A tryptophan sits on a helix of the Sphingomonas plasmid stabilization protein, amid a hydrophobic patch bordered by charged side chains. The binder for this site is an antibody Fv. All complexes here are computer models, and every outcome is a prediction drawn from them rather than a measurement.

Target: MKLVWTGRARTDLDRVWLFLAERDIALADGVTREIQLRCDRLVEFPRIAPTVTRDIRQWSMPNIGYVVTYTIDGDQIRIRRVHHAQEDRERA

Starting design: VH: EVQLVESGGGLVQPGGSLRLSCVASGFTFRRTLNNWVRQAPGKGLEWLSYIMGTGRMIYYADSVKGRFTISRDNAKNSMYLQMNSLRAEDTAVYYCVRITLKRYYDTVSLIFDSWGQGTLVTVSS VL: DIVMTQSPLSLPVTPGEPASISCRSSQSLLDEDYDQLDWYLQKPGQSPQLLIYLASIRDSGVPDRFSGSGSGTDFTLKISRVEAEDVGVYYCMQNYAIQTFGQGTRLEIK

Predicted starting complex, target first:
Amino acid sequence: MKLVWTGRARTDLDRVWLFLAERDIALADGVTREIQLRCDRLVEFPRIAPTVTRDIRQWSMPNIGYVVTYTIDGDQIRIRRVHHAQEDRERA
Amino acid sequence: EVQLVESGGGLVQPGGSLRLSCVASGFTFRRTLNNWVRQAPGKGLEWLSYIMGTGRMIYYADSVKGRFTISRDNAKNSMYLQMNSLRAEDTAVYYCVRITLKRYYDTVSLIFDSWGQGTLVTVSS
Amino acid sequence: DIVMTQSPLSLPVTPGEPASISCRSSQSLLDEDYDQLDWYLQKPGQSPQLLIYLASIRDSGVPDRFSGSGSGTDFTLKISRVEAEDVGVYYCMQNYAIQTFGQGTRLEIK
């Protein structure tokens, strides 16, 4: 399996970093690094996160408050979005 | 008060190398995302590369990938562009550009809010 | 990459008359309720400067004769009455994903 970051997911990660770095650069680096490291593990465990609709999988990281949305397209794991978990709390 | 000052441009032969520098002042450099954008004579703007405040995340446009290397030294408030294997089509004014968040109600936008004056690179025999 | 296409590429205008510049993206720039589309002006001999962000919001200090509109894939910058200082090259840029620019529109006084 090959991990691919979409252009949207990359700019999502840039927004996360800039948002956190306004107050705490070490936190910004720590959070974005944790997101990337967690996503790298999908190469070994592509189906670890549940599907939420169709083929879209949503992997929650409650310790840092972020959620990654990804799809599995053939031999590619495509990271689609990175967003704050609070955005989805009211949907349940 | 925010300033970005490019330097290191000049005349170079095809296949040559050149290193551009950008010195920043008037803001907390390590808290920003910075990039290089170029403009060929009489042409439009082309984004080339950016580097995150701590240097950990770096991206390149396909046109320069493998030939150009972006880096930063936060202790010197500086960003660099190492350009190798230069071609005639690399002739351009090179701008150092800061990316910041601009807030509007419940959303944010990434904007290119500060640009240097540019430094000219000419690749010619 | 998201391709940004501007028209016209050259726009001669009589002072005091309106001007309109079109920008089209190869995909929707709408992110929830906001379009991730900015407009920049590069005046002669100067670096580019931000005019409009989020498709329609003027940056601080930008005159109200400038307005942006559109959503999704089709966007327009309008100048209600062109003045001599409005001369330059206008660029749209998307920041929905990795940023890309339109080709630019050169506004000139005829």
């Amino acid at each position: 399996m090959k991990l691919v970051w979409t252009g949207r997911a990359r700019t999502d990660l840039d927004r996360v970093w800039l948002f956190l770095a306004e107050r705490d650069i070490a936190l910004a680096d720590g959070v974005t690094r944790e997101i990337q490291l967690r996503c790298d593990r999908l190469v070994e465990f592509p189906r670890i996160a549940p599907t939420v609709t169709r083929d879209i999988r949503q992997w929650s990281m409650p310790n840092i408050g972020y959620v990654v949305t990804y799809t599995i397209d053939g031999d590619q794991i495509r990271i689609r979005r990175v967003h704050h978990a609070q955005e989805d709390r009211e949907r349940a | 008060e925010v300033q970005l000052v490019e330097s290191g441009g000049g005349l170079v032969q095809p296949g040559g190398s050149l290193r551009l520098s950008c010195v920043a002042s008037g803001f907390t450099f390590r808290r920003t995302l910075n990039n290089w954008v170029r403009q060929a004579p009489g042409k439009g703007l082309e984004w080339l590369s950016y580097i995150m405040g701590t240097g950990r995340m770096i991206y390149y446009a396909d046109s320069v990938k493998g030939r150009f290397t972006i880096s930063r030294d936060n202790a010197k408030n500086s960003m660099y562009l190492q350009m190798n294997s230069l071609r005639a089509e690399d002739t351009a004014v090179y701008y150092c550009v800061r990316i910041t968040l601009k807030r509007y109600y419940d959303t944010v936008s990434l904007i290119f809010d500060s640009w240097g004056q540019g430094t000219l690179v000419t690749v010619s025999s | 990459d998201i391709v940004m296409t501007q028209s016209p590429l050259s726009l001669p205008v009589t002072p005091g008359e309106p001007a309109s510049i079109s920008c089209r993206s190869s995909q929707s720039l709408l992110d929830e309720d906001y379009d991730q589309l900015d407009w920049y002006l590069q005046k002669p001999g100067q670096s580019p400067q931000l005019l409009i962000y989020l498709a329609s919001i003027r940056d601080s200090g930008v005159p109200d004769r400038f307005s942006g509109s559109g959503s999704g894939t089709d966007f327009t910058l309008k100048i209600s009455r062109v003045e001599a200082e409005d001369v330059g090259v206008y660029y749209c840029m998307q920041n929905y994903a990795i940023q890309t620019f339109g080709q630019g529109t050169r506004l000139e006084i005829k």

The tryptophan is Trp17. Numbering runs sequentially along each chain, not by an antibody scheme. Binder residues are marked heavy-chain or light-chain, and the rest belong to the target. Each variant is built on and compared with the working design, the best so far.

What follows from heavy-chain Tyr50Asn and Tyr59Phe, given that the first tyrosine packs against and hydrogen-bonds to Asp14, while the second rests on Arg10? Predicted affinity holds steady, and the working design stays. The asparagine keeps the Asp14 bond and the phenylalanine touches Trp5, Arg10 and Leu13, though heavy-chain Arg56 loses its hydrogen bonds. Gains and losses may cancel.

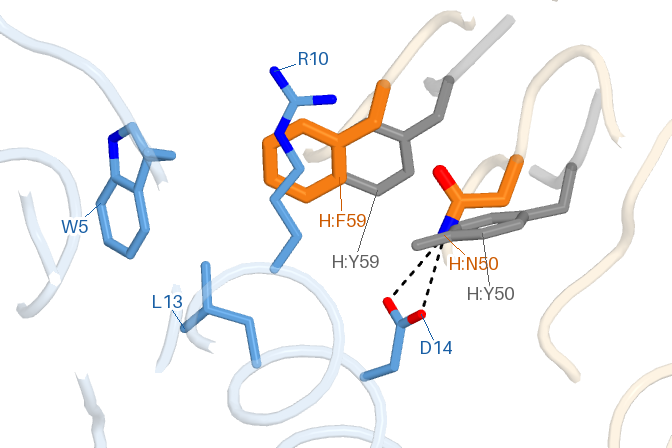
Heavy-chain Tyr50Asn and Tyr59Phe near Trp5, Arg10, Leu13 and Asp14, with old side chains gray, new ones orange and target residues blue. Each close-up shows one of several predicted models, with close polar atoms joined by dashes; a bond that most other predictions lack is treated as absent in the text.

Heavy-chain Arg31 hydrogen-bonds to the backbone of Ala21 and Glu22 and lies against Ile25, while heavy-chain Leu110 packs on Arg15. How do Arg31Pro and Leu110Phe fare? They are predicted to diminish binding sharply and are dropped. The model finds no reliable placement for the binder, so contacts cannot explain the result. Proline might distort its loop, or phenylalanine might be too bulky.

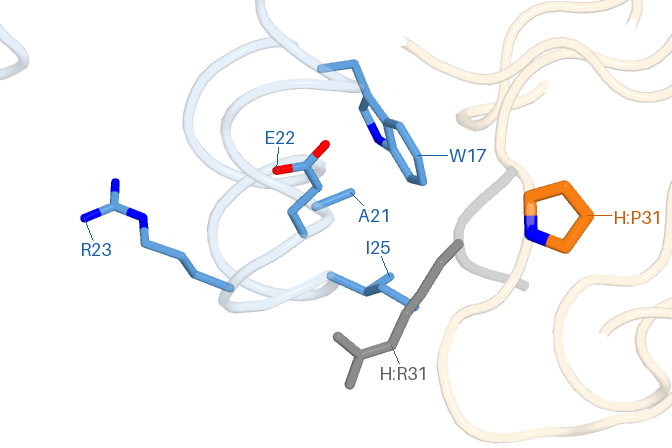
Heavy-chain Arg31Pro with Trp17, Ala21, Glu22 and Ile25.

What about heavy-chain Tyr50Lys, Gly53Phe and Leu101Asp? The tyrosine bonds to Asp14, the glycine grazes Trp17, and the leucine packs against Leu18 and Phe19. This variant is expected to reduce affinity and is set aside. The lysine forms a salt bridge with Asp14 and the phenylalanine meets Trp17 and Ile25, but the aspartate hardly reaches Leu18. Trading hydrophobic packing for a charge is a plausible cost, though no mutation is isolated.

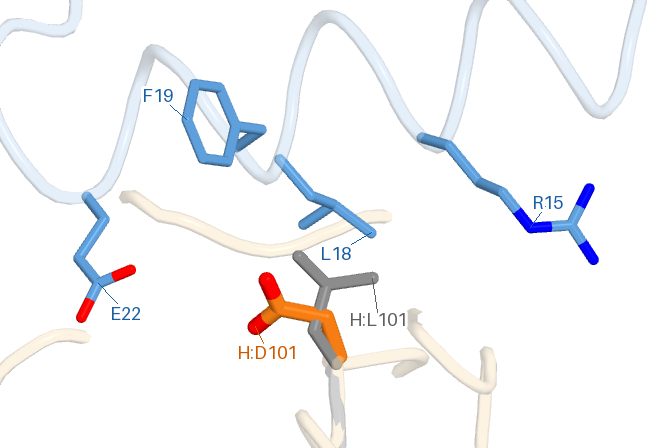
Heavy-chain Leu101Asp with Arg15, Leu18, Phe19 and Glu22.

Heavy-chain Arg56 hydrogen-bonds to Thr32 and Gln36 and packs on Thr32 and Arg33. What if Arg56Asp joins heavy-chain Arg31Val and Tyr59Arg, at the positions beside Ile25 and Arg10? The trio is predicted to diminish binding and is not kept. The valine retains only Ile25, the aspartate just brushes Arg33, and heavy-chain Thr54 loses its bond to Asp29. The new arginine brings positive charge close to Arg10, so repulsion may contribute.

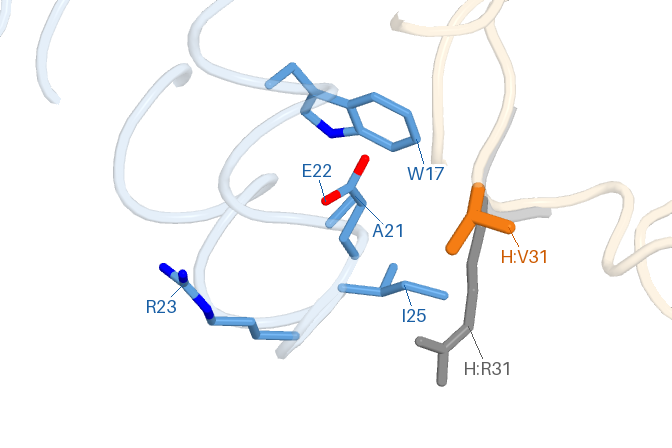
Heavy-chain Arg31Val beside Ala21, Glu22 and Ile25.

Light-chain Asp31 forms a salt bridge with Arg8, and light-chain Tyr96 packs on Arg8 while its backbone bonds to Arg8 and Thr11. Where do Asp31Ser and Tyr96Phe lead? Expected affinity is about the same, so neither is adopted. The serine hydrogen-bonds to Arg8, and the phenylalanine preserves the tyrosine's contacts, which apparently need no hydroxyl.

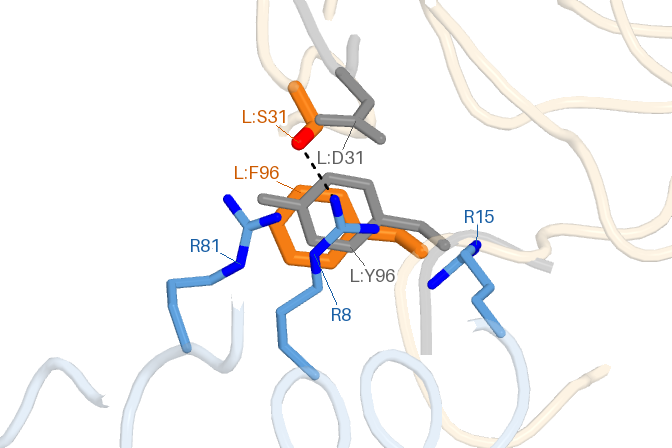
Light-chain Asp31Ser and Tyr96Phe with Arg8, Arg15 and Arg81.

What do heavy-chain Arg31Ala and Leu101Met do, replacing the arginine bonded to Ala21 and Glu22 and the leucine on Leu18 and Phe19? Predicted binding is essentially unchanged, as is the working design. The alanine still touches Ile25, and the methionine covers Leu18 and Phe19 and reaches Glu22. The arginine's bonds seem dispensable, and methionine appears to supply the hydrophobic surface that aspartate could not.

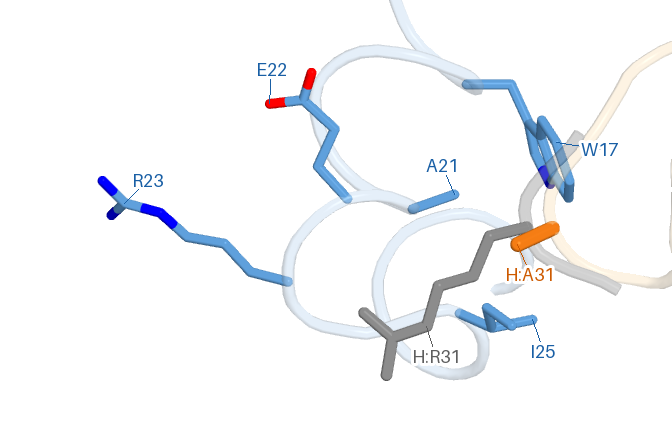
Heavy-chain Arg31Ala near Ala21, Glu22 and Ile25.

How does the same arginine, which also leans on Ile25, respond to heavy-chain Arg31Tyr, paired with Gly53Asn at the glycine skimming Trp17? The pair is expected to reduce affinity and is discarded. The tyrosine packs on Ile25, and the asparagine touches Trp17 and bonds to Asp29. However, heavy-chain Thr54 loses its own Asp29 bond and heavy-chain Arg56 its bond to Thr32. A side chain in place of glycine may disturb this CDR-H2 loop.

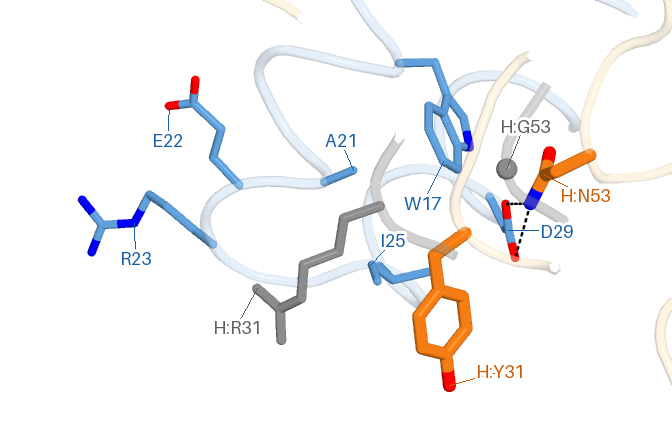
Heavy-chain Arg31Tyr and Gly53Asn with Trp17, Ala21, Ile25 and Asp29.

What results from heavy-chain Gly53Leu and Arg56Ser with light-chain Asp31Ser? The original residues graze Trp17, bond to Thr32 and Gln36, and pair with Arg8, respectively. The combination is predicted to diminish binding and is left behind. The leucine packs on Trp17, the heavy-chain serine scarcely reaches Gln36, and the light-chain serine bonds to Arg8. Heavy-chain Thr54 again releases Asp29. Replacing the glycine is a recurring suspect, although it never happens alone.

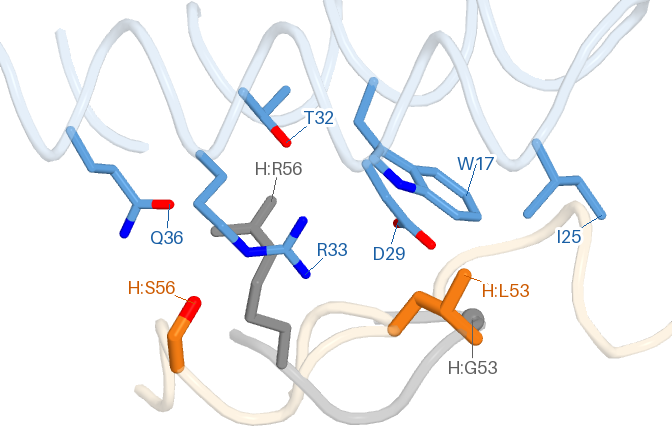
Heavy-chain Gly53Leu and Arg56Ser among Trp17, Asp29, Thr32 and Gln36.

Heavy-chain Thr100 has no lasting target contact, and heavy-chain Val108 only brushes Arg15. What comes of Thr100Ile and Val108Thr? They are expected to enhance affinity, and this variant becomes the working design. The isoleucine lightly touches Leu18, the threonine still only brushes Arg15, and light-chain Asp31 stops packing on Arg8. These contacts do not explain the gain; a better-supported CDR-H3 loop is one possibility.

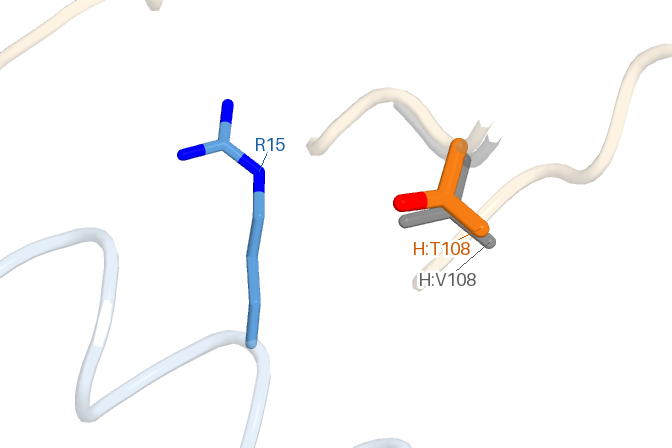
Heavy-chain Val108Thr beside Arg15.

Heavy-chain Arg56 now has a salt bridge to Asp29 alongside its Thr32 and Gln36 bonds, and lies near the like-charged Arg33. What happens with Arg56Gly plus heavy-chain Arg31Lys, at the arginine bonded to Ala21 and Glu22? Predicted affinity barely moves, and neither is retained. The lysine keeps only Ile25, the glycine makes no stable contact, and heavy-chain Leu110 picks up Thr11. Relief of repulsion may offset the lost bonds, and both arginines look less important than their contacts suggest.

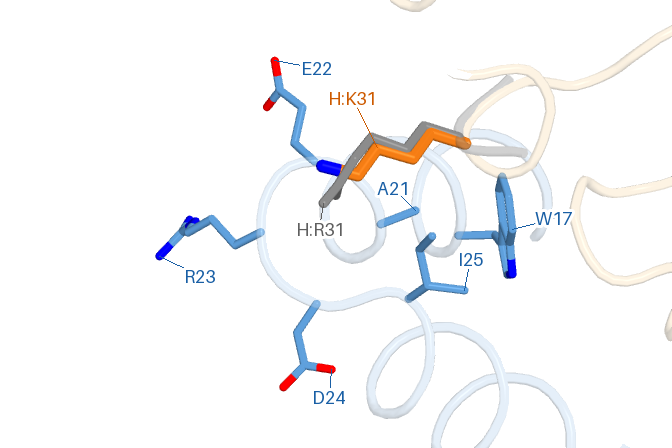
Heavy-chain Arg31Lys near Ala21, Glu22, Asp24 and Ile25.

How do heavy-chain Arg30Val, Ile99Leu and Asp106Ser compare, when the arginine packs on Ile25, the isoleucine grazes Leu18 and the aspartate forms a salt bridge with Arg91? Together they are predicted to boost binding, and all enter the working design. The valine packs on Ile25, the leucine still grazes Leu18, the serine gives up the salt bridge, and heavy-chain Leu110 gains Thr11. A compact hydrophobic residue may suit Ile25 better than a flexible charged one, but the credit cannot be divided.

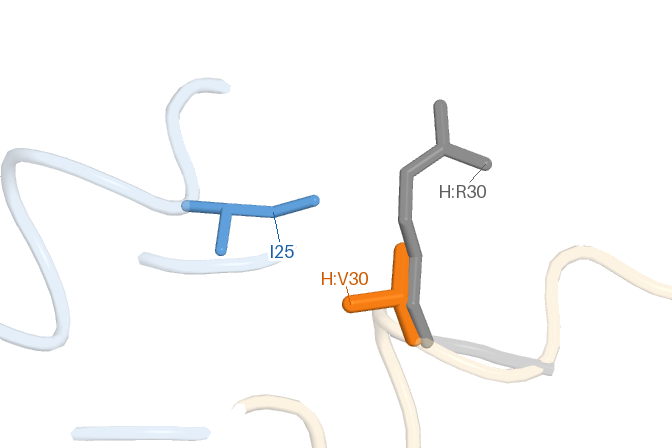
Heavy-chain Arg30Val beside Ile25.

Light-chain Glu32 makes no steady contact, and light-chain Gln99 hardly touches Thr11. What is the effect of Glu32Gln and Gln99Tyr? The pair is expected to enhance affinity and is carried forward. The tyrosine hydrogen-bonds to Asp14, and the glutamine sits at the edge of Glu87 and Glu90. Light-chain Ala97 gains packing on Arg8, and the backbone bond to Thr11 shifts from light-chain Tyr96 to Ile98, while heavy-chain Leu110 leaves Thr11. The new Asp14 bond, less negative charge near the glutamates, or both could be responsible.

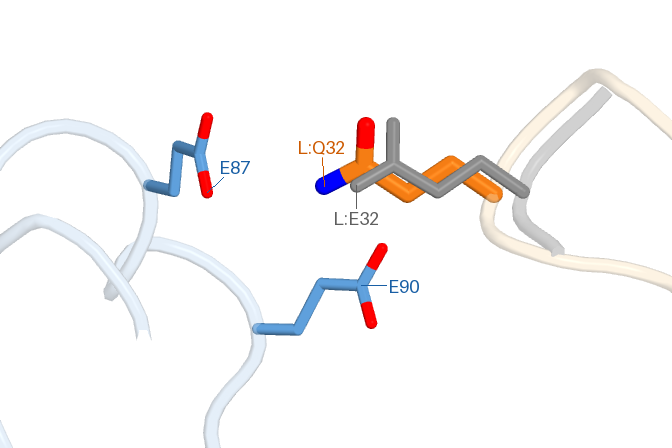
Light-chain Glu32Gln with Glu87 and Glu90.

Heavy-chain Thr54 hydrogen-bonds to Asp29, whereas light-chain Asp33 has no regular target partner. What do heavy-chain Thr54Leu and light-chain Asp33Gly bring? Predicted binding stays level, so the working design stands. The leucine packs on Ile25 and Asp29, and the glycine remains out of contact. Packing may substitute for the hydrogen bond, whose loss alone therefore seems a weak explanation for the earlier setbacks.

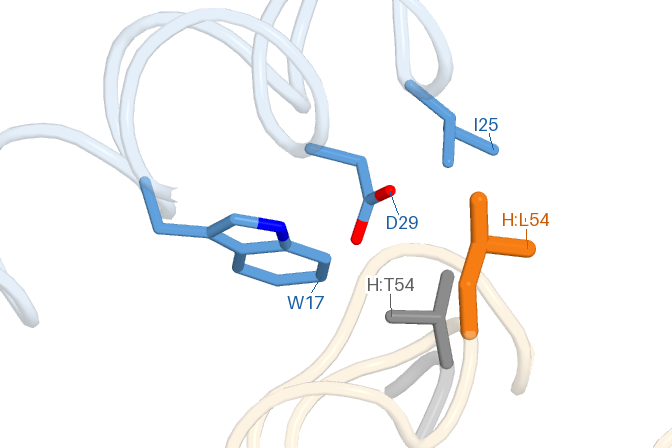
Heavy-chain Thr54Leu with Trp17, Ile25 and Asp29.

What about heavy-chain Met52Lys and Arg103Lys, where the methionine rests on Trp17 and the arginine now only skims Phe19 and Glu22? Expected affinity is comparable, and the variant is not taken up. Heavy-chain Lys52 keeps the Trp17 packing and adds a salt bridge to Asp14, while heavy-chain Lys103 stays marginal. The cost of stripping water from the charges may cancel the bridge's benefit.

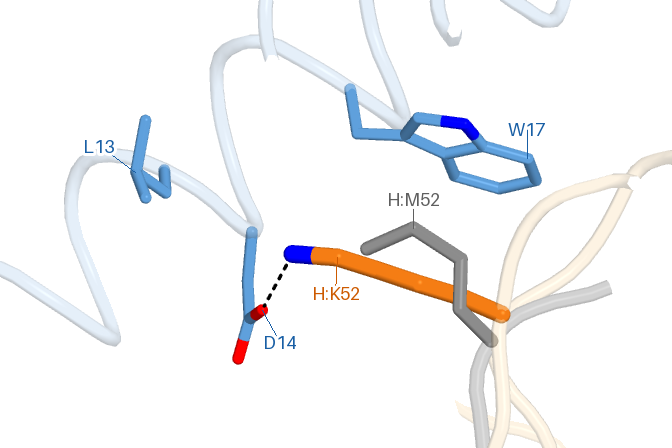
Heavy-chain Met52Lys among Leu13, Asp14 and Trp17.

Heavy-chain Leu33 packs on Asp14 and Leu18. How does Leu33Ile fare alongside heavy-chain Met52Lys, again replacing the methionine on Trp17? No clear change in binding is predicted, and the working design remains. The isoleucine adds Trp17 to the leucine's contacts, and the lysine again bridges to Asp14. As in the previous variant, heavy-chain Arg56 slips off Arg33. With two tyrosines already bonded to it, Asp14 may gain little from another partner.

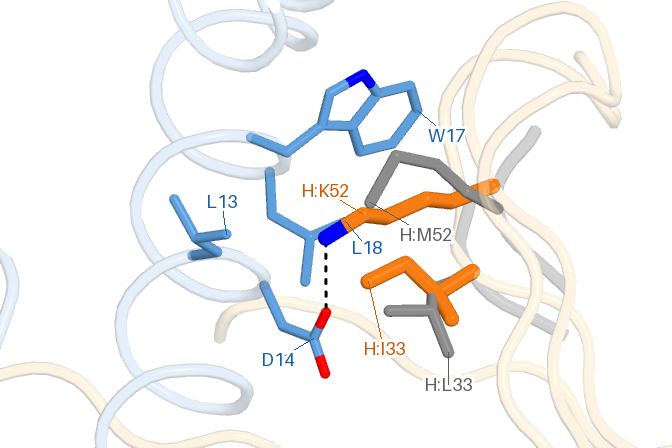
Heavy-chain Leu33Ile and Met52Lys with Leu13, Asp14, Trp17 and Leu18.

What follows from heavy-chain Arg31Ser and Arg56Ser with light-chain Tyr96Leu? The first arginine contacts Ala21 and Ile25, the second Thr32, Arg33 and Gln36, and the tyrosine Arg8. Predicted affinity is much as before, and none is kept. Heavy-chain Ser31 grazes Trp17 and Ile25, and heavy-chain Ser56 bonds to Asp29. The leucine packs on Arg8 without the backbone bond, while light-chain Asp31 gains a salt bridge to Arg81. Tolerance of Arg56Ser here strengthens the suspicion that heavy-chain Gly53Leu was the liability in their shared variant.

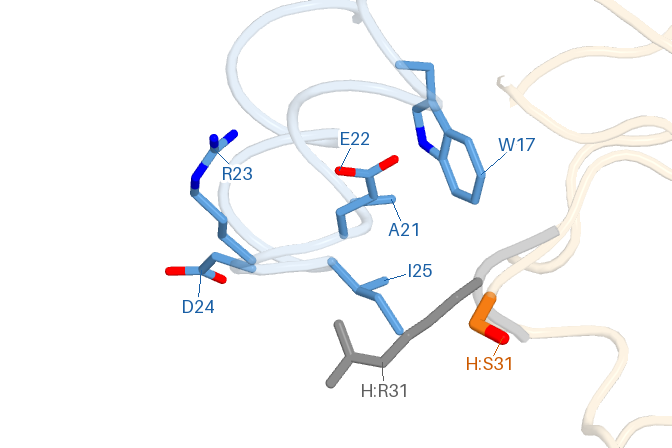
Heavy-chain Arg31Ser near Trp17, Ala21, Glu22 and Ile25.

The best design overall carries heavy-chain Arg30Val, Ile99Leu, Thr100Ile, Asp106Ser and Val108Thr, with light-chain Glu32Gln and Gln99Tyr. It is predicted to bind far better than the starting design, and its interface is modeled with confidence.

Final design: VH: EVQLVESGGGLVQPGGSLRLSCVASGFTFVRTLNNWVRQAPGKGLEWLSYIMGTGRMIYYADSVKGRFTISRDNAKNSMYLQMNSLRAEDTAVYYCVRLILKRYYSTTSLIFDSWGQGTLVTVSS VL: DIVMTQSPLSLPVTPGEPASISCRSSQSLLDQDYDQLDWYLQKPGQSPQLLIYLASIRDSGVPDRFSGSGSGTDFTLKISRVEAEDVGVYYCMQNYAIYTFGQGTRLEIK

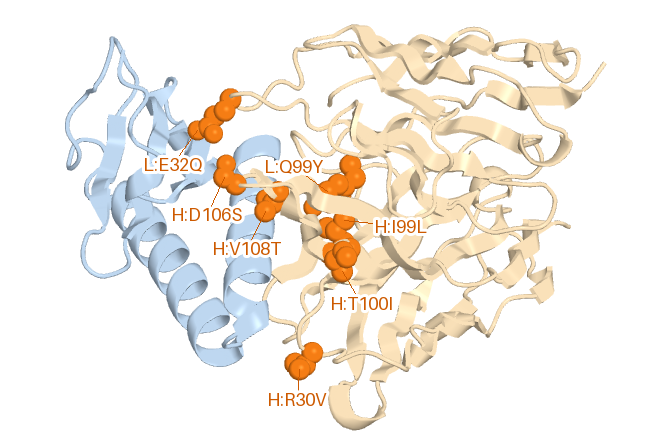
The whole final complex, with the target pale blue, the binder pale orange and side chains that differ from the start as orange spheres.

The predictions favor hydrophobic side chains along the target's hydrophobic patch: heavy-chain Leu33 and Leu101 on Leu18, the latter also on Phe19, with heavy-chain Met52 on Trp17 and Val30 on Ile25. For the charged residues they favor hydrogen-bonding partners. Asp14 takes heavy-chain Tyr50 and light-chain Tyr99, while Arg15 takes heavy-chain Thr108 and light-chain Gln36 in the final model. Arg8 accepts aspartate or serine at light-chain position 31, and light-chain residues 96 to 98 hold the stretch from Gly7 to Thr11 through packing and backbone bonds. Heavy-chain positions 31 and 56 tolerate several replacements, and extra salt bridges to Asp14 bring no predicted gain.

With the caveat that every mutation came in company, the predictions favor keeping heavy-chain Gly53 and leaving light-chain position 32 uncharged near Glu87 and Glu90. They argue against negative charge facing Leu18 and Phe19, positive charge beside Arg10, and above all the pairing of heavy-chain Arg31Pro with Leu110Phe.